# Fitting a nanobody to a ferritin loop

A single leucine, set in a loop amid an otherwise helical site, is the landmark on this target, a ferritin from the PVC group of bacteria. The binder is a nanobody. Every structure here is computed, and every verdict on binding is a prediction rather than a measurement.

Target sequence: MALKADVQKILNAQLDKEFDASVVYHGMAIYFEKELLPGMAAWFKKQVDEERGHAGKIIEYMMDRGADPVIPATKAPKMSYANPLAALKGAVAHERANTAGIYACLEAAQKAGDPATVEMLQWFVKEQVEEEKWADEYAAMIEKVQSSIGALYAVDHRIGKAASAD

Starting nanobody: QVQLQESGGGVVGPGGSLRLACAFSGRGVRALIMAWFRQTPGEERDFVAAILIATDKTSYGDFVEGRFTITRDNAKNTVNLQMNFLKPEDTADYYCAAIVQDSSGRRSGYWGQGTQVTVSS

A model of the two together, with the target as the first chain:
Amino acid sequence: MALKADVQKILNAQLDKEFDASVVYHGMAIYFEKELLPGMAAWFKKQVDEERGHAGKIIEYMMDRGADPVIPATKAPKMSYANPLAALKGAVAHERANTAGIYACLEAAQKAGDPATVEMLQWFVKEQVEEEKWADEYAAMIEKVQSSIGALYAVDHRIGKAASAD
Amino acid sequence: QVQLQESGGGVVGPGGSLRLACAFSGRGVRALIMAWFRQTPGEERDFVAAILIATDKTSYGDFVEGRFTITRDNAKNTVNLQMNFLKPEDTADYYCAAIVQDSSGRRSGYWGQGTQVTVSS
């Protein structure tokens, strides 16, 4: 059964968000490298690839349903922040907006009576719990330590180790 | 324009000492923080030591455990890392880094090219 028009439309809107997240996180990775926070830079480089993977999952699903994914134009990302905490608060806001987008897709699929799309979206629902968790945790850790250079670099190293973990 | 040049790397036996130096140069900028990081293959860079140029306040990574000391030589525009009681686990490429500020107040970080430290027989 083909995707209903409303479901296709909102999946394309979510695809736009996934591409935008990849670009935004790339800007953050460059910012952190320039701030001599290589652990955070590594984390956001990993997130660039993960967000492209999320976009790929939506594209593949839409193609499997005979739908028309639209590859979006992306805005140039912000390349500088007032401080590391400001960048991480930006990541929190971005993940919260992405969660809202996933939940809007879920609601539309439920209204359309599209159980295959509801099931596909469960992966994203689970994923957003983890995405919001790291964003909130890293923002909280940085806020606590940002005035101490030693503590800041200890947190950065811990985050960098997490980036290399599977 | 901004250059960081490390020196003093080499091979030493366990328990030995090395002194790394980093020369900073850059027209129209001033250093705010100078730091040392280290990296082993397949790992992210790990924080070793930093010094705030304005206050000379220092900070160290936990693994340092009092064995390393970062100091600044104002006359030579350099920072040094004295490394004592070296262990095989200290084998890494050591990078100097600096956060600088230009006349507009903009901050940017710079990395040196690295110097190899090997602690082995």
């Amino acid at each position: 059964m083909a995707l209903k028009a409303d479901v296709q439309k909102i999946l394309n809107a979510q695809l736009d968000k996934e591409f935008d997240a990849s670009v935004v996180y790339h800007g953050m990775a460059i910012y952190f490298e320039k701030e001599l926070l290589p652990g955070m830079a590594a984390w956001f480089k990993k997130q660039v690839d993960e967000e492209r993977g999320h976009a790929g999952k939506i594209i593949e699903y839409m193609m499997d349903r005979g739908a028309d994914p639209v590859i979006p134009a992306t805005k140039a990302p912000k390349m500088s922040y007032a401080n590391p905490l400001a960048a991480l608060k930006g990541a929190v806001a971005h993940e919260r907006a992405n969660t809202a987008g996933i939940y809007a897709c879920l609601e539309a699929a439920q209204k359309a009576g599209d159980p295959a799309t509801v099931e596909m979206l469960q992966w994203f629902v689970k994923e957003q719990v983890e995405e919001e968790k790291w964003a909130d945790e890293y923002a909280a850790m940085i806020e606590k330590v940002q005035s101490s250079i030693g503590a800041l670099y200890a947190v950065d190293h811990r985050i960098g180790k997490a980036a290399s973990a599977d | 324009q901004v250059q960081l040049q490390e020196s003093g790397g080499g091979v030493v036996g366990p328990g030995g000492s090395l002194r790394l130096a980093c020369a900073f140069s850059g027209r129209g900028v001033r250093a705010l923080i100078m730091a040392w990081f280290r990296q082993t293959p397949g790992e992210e860079r790990d924080f070793v030591a930093a010094i705030l140029i304005a206050t000379d306040k220092t900070s160290y990574g936990d693994f340092v455990e009092g064995r390393f000391t970062i100091t600044r030589d104002n006359a030579k525009n350099t920072v040094n890392l004295q490394m004592n009681f070296l262990k095989p686990e200290d084998t890494a490429d050591y990078y100097c880094a600096a956060i600088v500020q230009d006349s507009s107040g903009r901050r940017s970080g710079y990395w040196g090219q690295g110097t190899q430290v090997t602690v082995s027989s």

Numbering runs sequentially along each chain, not by an antibody scheme, and residues are the nanobody's unless marked as the target's.

That leucine, target L36, meets A97 and I99 of CDR3 and framework W111. Nearby, F37, R45 and W111 cover target P38, while R45 forms a salt bridge with target E33. F37 and F47 lie against target Y153, D46 hydrogen-bonds to target H157, and I33, L52 and S59 gather around target I149. Each round edits the incumbent, the best design so far.

## Round 1: I99V

I99 in CDR3 rests against target L36, and I99V shortens it by one carbon. Modeling suggests that the binder loses affinity, so the starting design stays. The variant has no reliable placement to inspect, though looser packing against the leucine is a plausible cause.

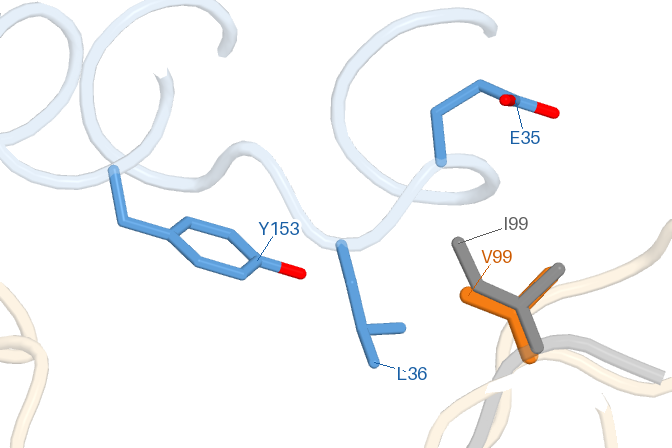
I99V beside target E35, L36 and Y153, with the old side chain gray, the new one orange and target residues blue. Each close-up shows one of several predicted models, with close polar atoms joined by dashes; a bond that most other predictions lack is treated as absent in the text.

## Round 2: I33K

I33K puts a lysine in CDR1, where isoleucine leans on target I149. The predicted interface is better than the incumbent's, and the edit is kept. K33 hydrogen-bonds to target Y153, and I99 gains contact with target E35. Lysine's length and polar tip probably let it reach a partner that isoleucine cannot use.

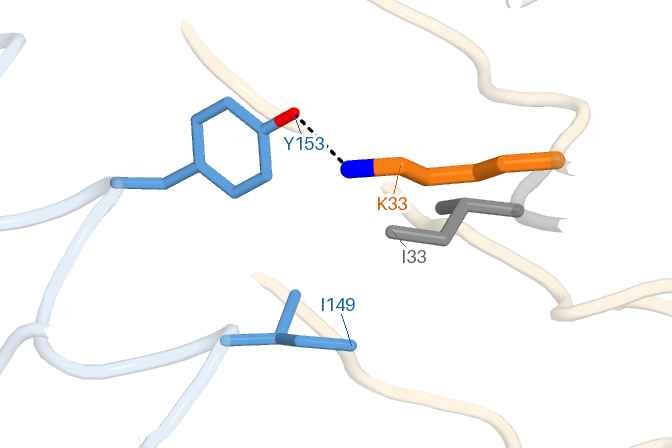
I33K with target I149 and Y153.

## Round 3: G109A

G109A adds a methyl group in CDR3, where the glycine makes a backbone-to-backbone hydrogen bond with target K34. In a word, the prediction is worse. A109 touches target K34 and L36, and R107 gains a salt bridge to target E35, but the backbone bond is gone. I suspect the new contacts fail to repay that loss.

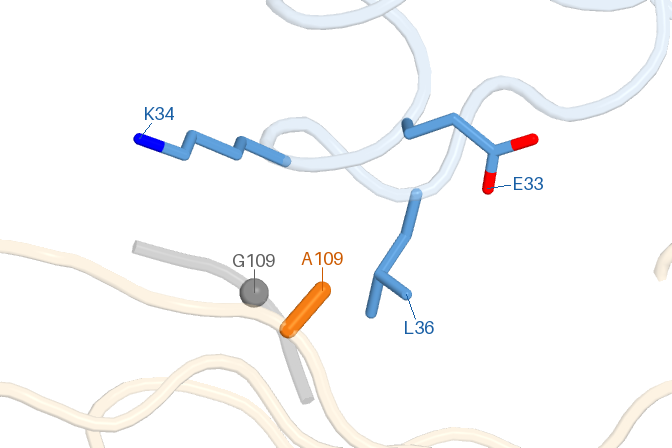
G109A with target E33, K34 and L36.

## Round 4: I99F + G109D

I99F + G109D replaces both the isoleucine against target E35 and L36 and the glycine bonded to target K34. Here the pair sharply lowers predicted binding. No convincing complex emerges. The ring may crowd the loop, or the aspartate may repel the target's nearby glutamates, but the two effects cannot be separated.

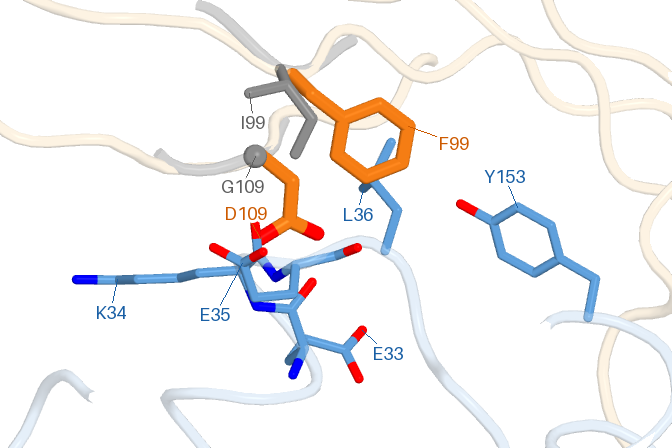
I99F + G109D laid onto the earlier design's pose, with target E33, K34, E35, L36 and Y153.

## Round 5: R106L + Y110T

R106L + Y110T alters two CDR3 residues: R106 has no lasting target contact, and Y110 only grazes target L36. Modeling suggests a loss of affinity, and both edits are dropped. L106 likewise finds no partner and T110 still grazes the leucine, so the contacts do not explain the result.

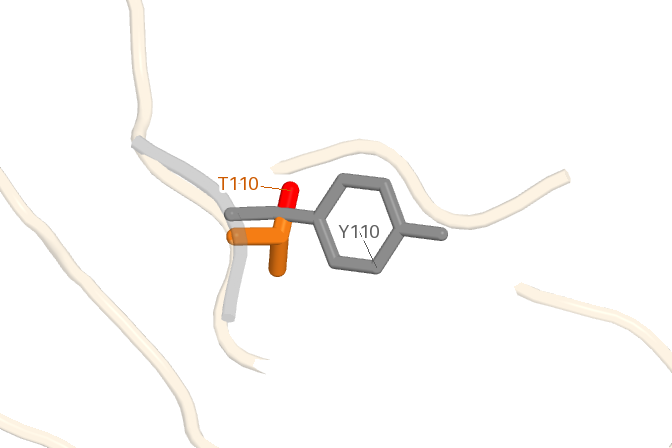
Y110T, with no target residue near enough to draw.

## Round 6: G109I

G109I puts a branched side chain on the residue whose backbone bonds to target K34. The predicted interface is far worse than the incumbent's. The nanobody cannot be placed with confidence. Taken with the milder loss for alanine, this suggests that bulk here keeps the two backbones apart.

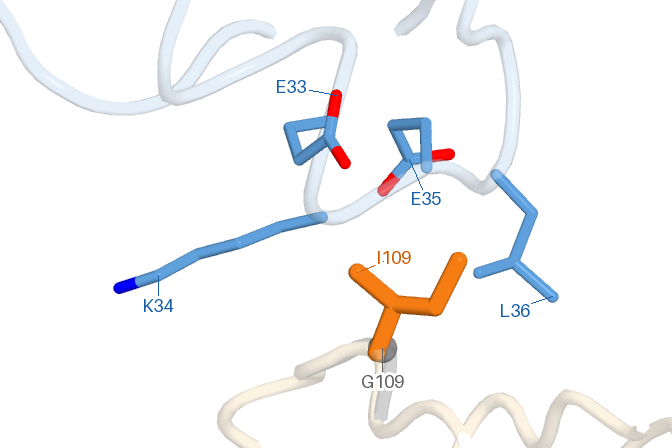
G109I laid onto the earlier design's pose, with target E33, K34, E35 and L36.

## Round 7: A35V

A35V enlarges a CDR1 alanine that makes no consistent contact with ferritin. If I had to sum up the prediction in a word, it would be better, and V35 joins K33 in the incumbent. The valine reaches target L36, and F37 now touches that leucine too. The two added methyl groups probably fill a gap in the hydrophobic surface around it.

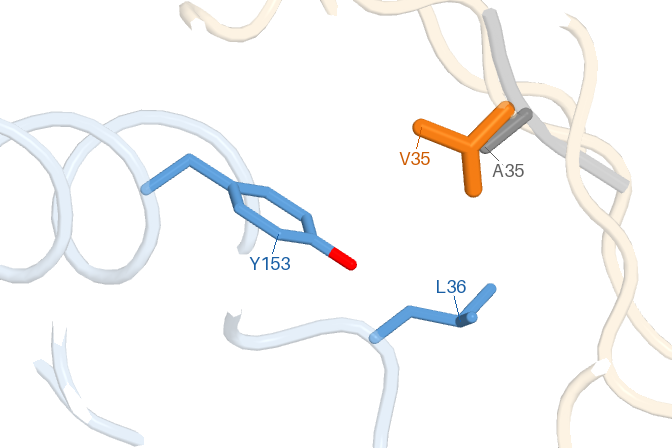
A35V with target L36 and Y153.

## Round 8: I99S + G109A

I99S + G109A changes the isoleucine lying on target E35 and L36 along with the glycine bonded to target K34. Here the pair keeps predicted binding about steady, and the incumbent stands.

Both new residues touch target L36. S99 hydrogen-bonds to the backbone of target K34, A109 rests against that lysine, and the nanobody's K33 bonds to the backbone of target E35. Meanwhile E44 loses target G160, and R45 loses target E33 and P38. Since G109A alone fared worse on an earlier incumbent, serine may be replacing the hydrogen bond that alanine forfeits.

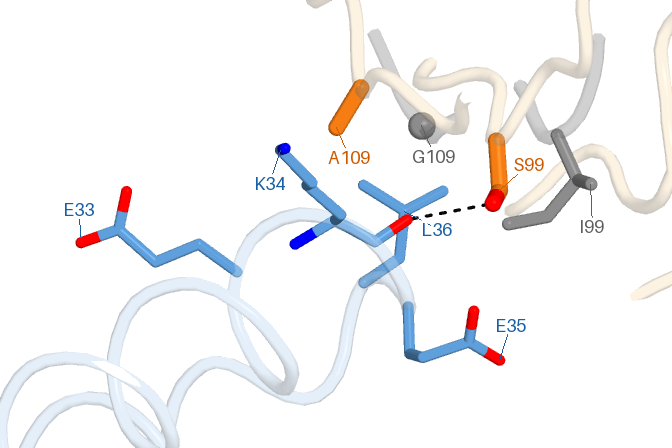
I99S + G109A with target E33, K34, E35 and L36.

## Round 9: L52R + S59I

L52R + S59I swaps two CDR2 residues that both touch target I149. Modeling suggests a large loss of affinity, with no trustworthy arrangement of the complex. A charged arginine seems a poor partner for that isoleucine, though S59I could share the blame.

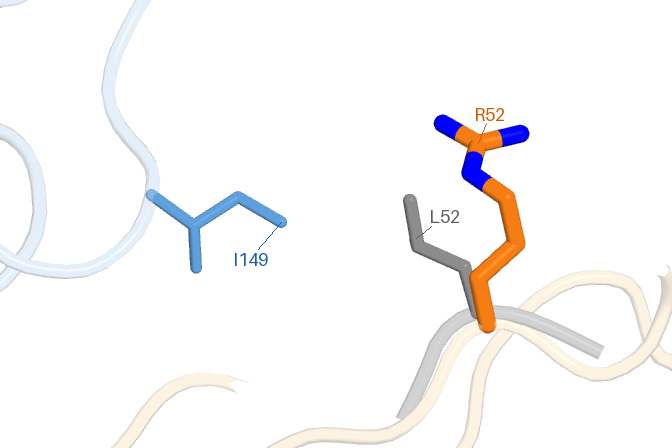
L52R laid onto the earlier design's pose, with target I149.

## Round 10: S108N

S108N lengthens a CDR3 serine that just brushes target K34. The predicted interface is about equal to the incumbent's, and the edit is not kept. N108 makes the same glancing contact, while F37 slips off target L36. This position seems peripheral enough to accept either polar side chain.

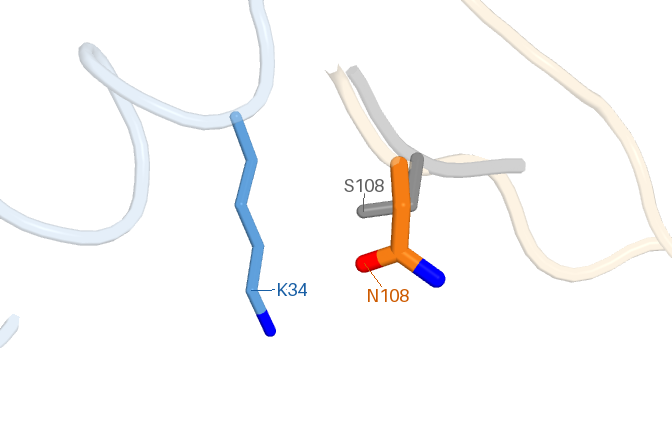
S108N with target K34.

## Round 11: I99L + G109E

I99L + G109E reshapes the side chain against target E35 and L36 and replaces the glycine bonded to target K34 with an acid. In two words, the prediction is much worse. No dependable binding geometry appears. Glutamate's size and charge are plausible culprits, given the other substitutions for this glycine, but I99L is never tested alone.

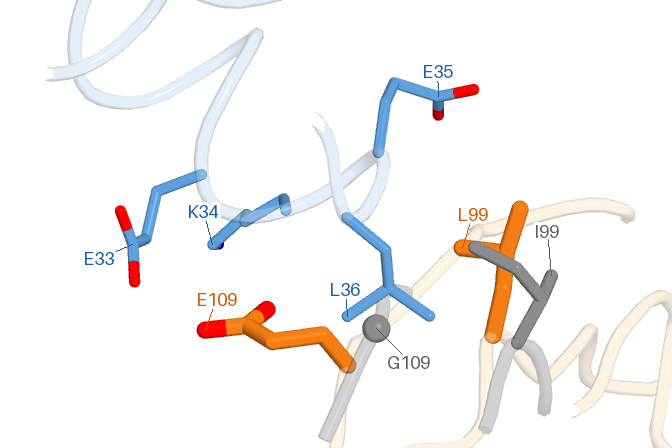
I99L + G109E with target E33, K34, E35 and L36.

## Round 12: A98T

A98T adds bulk and a hydroxyl to a CDR3 alanine at the fringe of target L36. Here the edit leaves predicted binding about level, so alanine stays. T98 is just as marginal a contact, which suggests that this side chain contributes little to the interface.

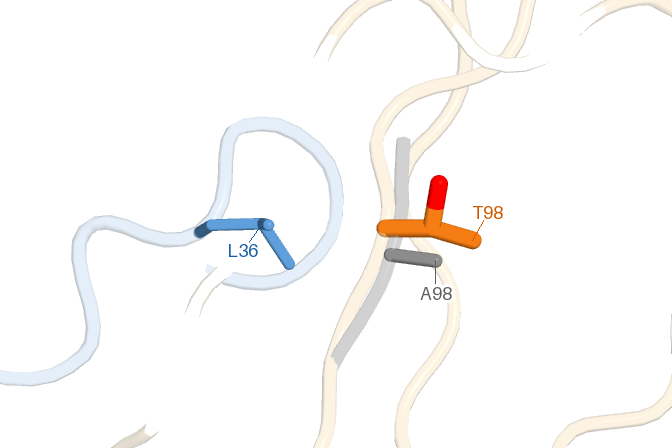
A98T with target L36.

## Round 13: T58M + S59V

T58M + S59V changes neighbors in CDR2, where T58 has no regular partner and S59 touches target I149. Modeling suggests that the binder gains affinity, and both edits are carried forward.

V59 sits against target I149, while M58 still lacks a partner. W111 shifts its hydrogen bond from the side chain of target E33 to its backbone, and R45 comes close to the like charge of target K45. Valine should suit a hydrophobic neighbor better than serine does, but the gain can only be credited to the pair.

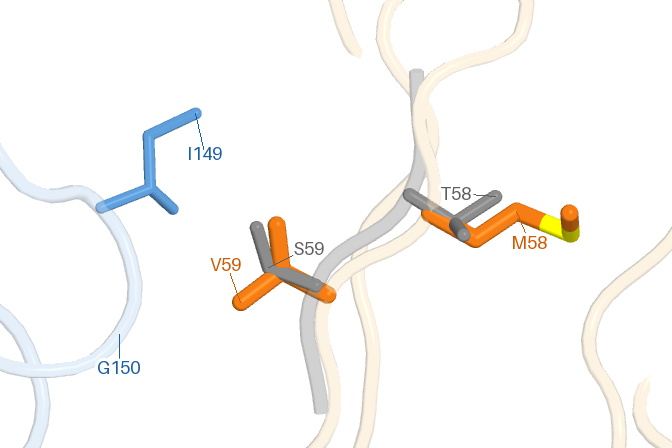
T58M + S59V with target I149 and G150.

## Round 14: K57S + S108N

K57S + S108N replaces a CDR2 lysine with no persistent contact and the serine that skims target K34. The predicted interface is worse than the incumbent's. Neither position changes its contacts, and W111 regains a bond to the side chain of target E33. S108N was neutral earlier, which casts suspicion on K57S, but the contacts offer no mechanism.

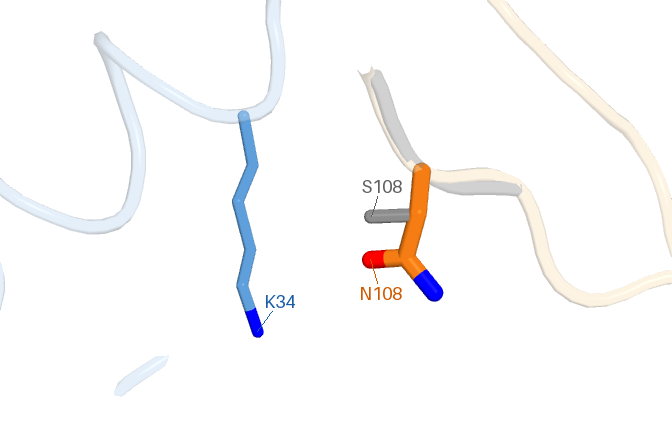
S108N with target K34.

## Round 15: I99S + R106N

I99S + R106N exchanges the isoleucine on target E35 and L36 and an arginine with no stable partner. My one word for this prediction is worse, and the incumbent stays. S99 hardly reaches target L36, and V35 and F37 both lose hold of it. The serine also lacks the hydrogen bond it made alongside G109A, so lost packing probably goes uncompensated, though R106N may contribute.

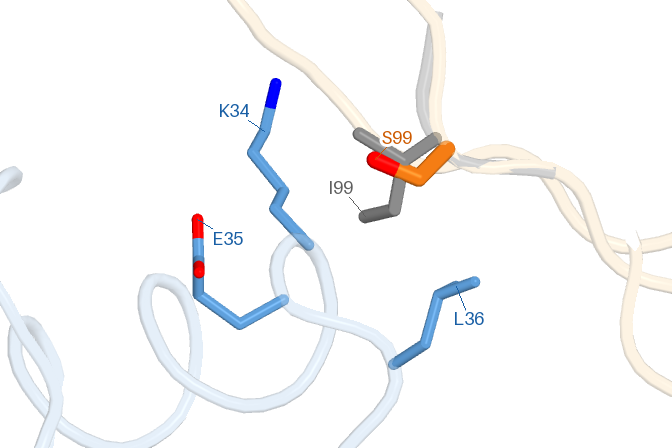
I99S with target K34, E35 and L36.

## The resulting design

The best design comes from round 13 and carries I33K + A35V + T58M + S59V. It is predicted to bind far better than the starting nanobody, with moderate confidence in the modeled interface.

Final sequence: QVQLQESGGGVVGPGGSLRLACAFSGRGVRALKMVWFRQTPGEERDFVAAILIATDKMVYGDFVEGRFTITRDNAKNTVNLQMNFLKPEDTADYYCAAIVQDSSGRRSGYWGQGTQVTVSS

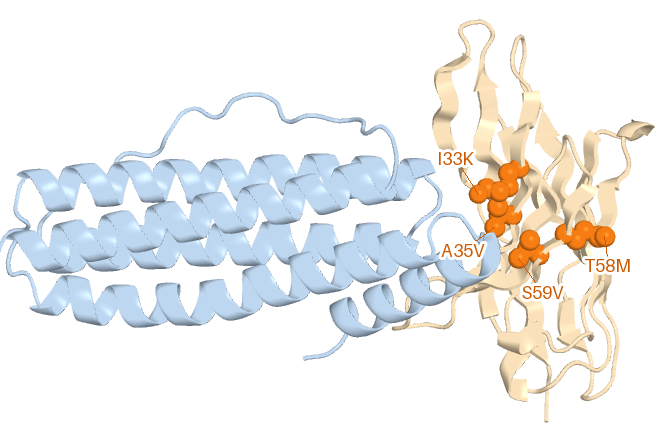
The whole final complex, with the target pale blue, the binder pale orange and the side chains that differ from the start as orange spheres.

## What this ferritin wants from a binder

The predictions favor a snug hydrophobic cradle for target L36, built from V35, F37, A97, I99 and W111. Isoleucine is the best-supported choice at binder position 99, where even valine loses ground and serine breaks even only alongside G109A. Position 109 favors glycine, with its backbone bond to target K34. Every variant carrying something larger than alanine there fares far worse.

On the helices, the models favor aromatic F37 and F47 against target Y153, with a long hydrogen-bond donor, K33, reaching in. Target I149 appears to prefer aliphatic partners such as L52 and V59, the latter tested only with M58. Framework E44, R45 and D46 complete the interface, though no edit probes them.

The predictions argue against bulk at binder position 109, uncompensated loss of packing around target L36 and, more tentatively, charge beside target I149. R106 and K57 also deserve caution: neither holds a steady contact, yet every pair of edits that removes one lowers predicted binding.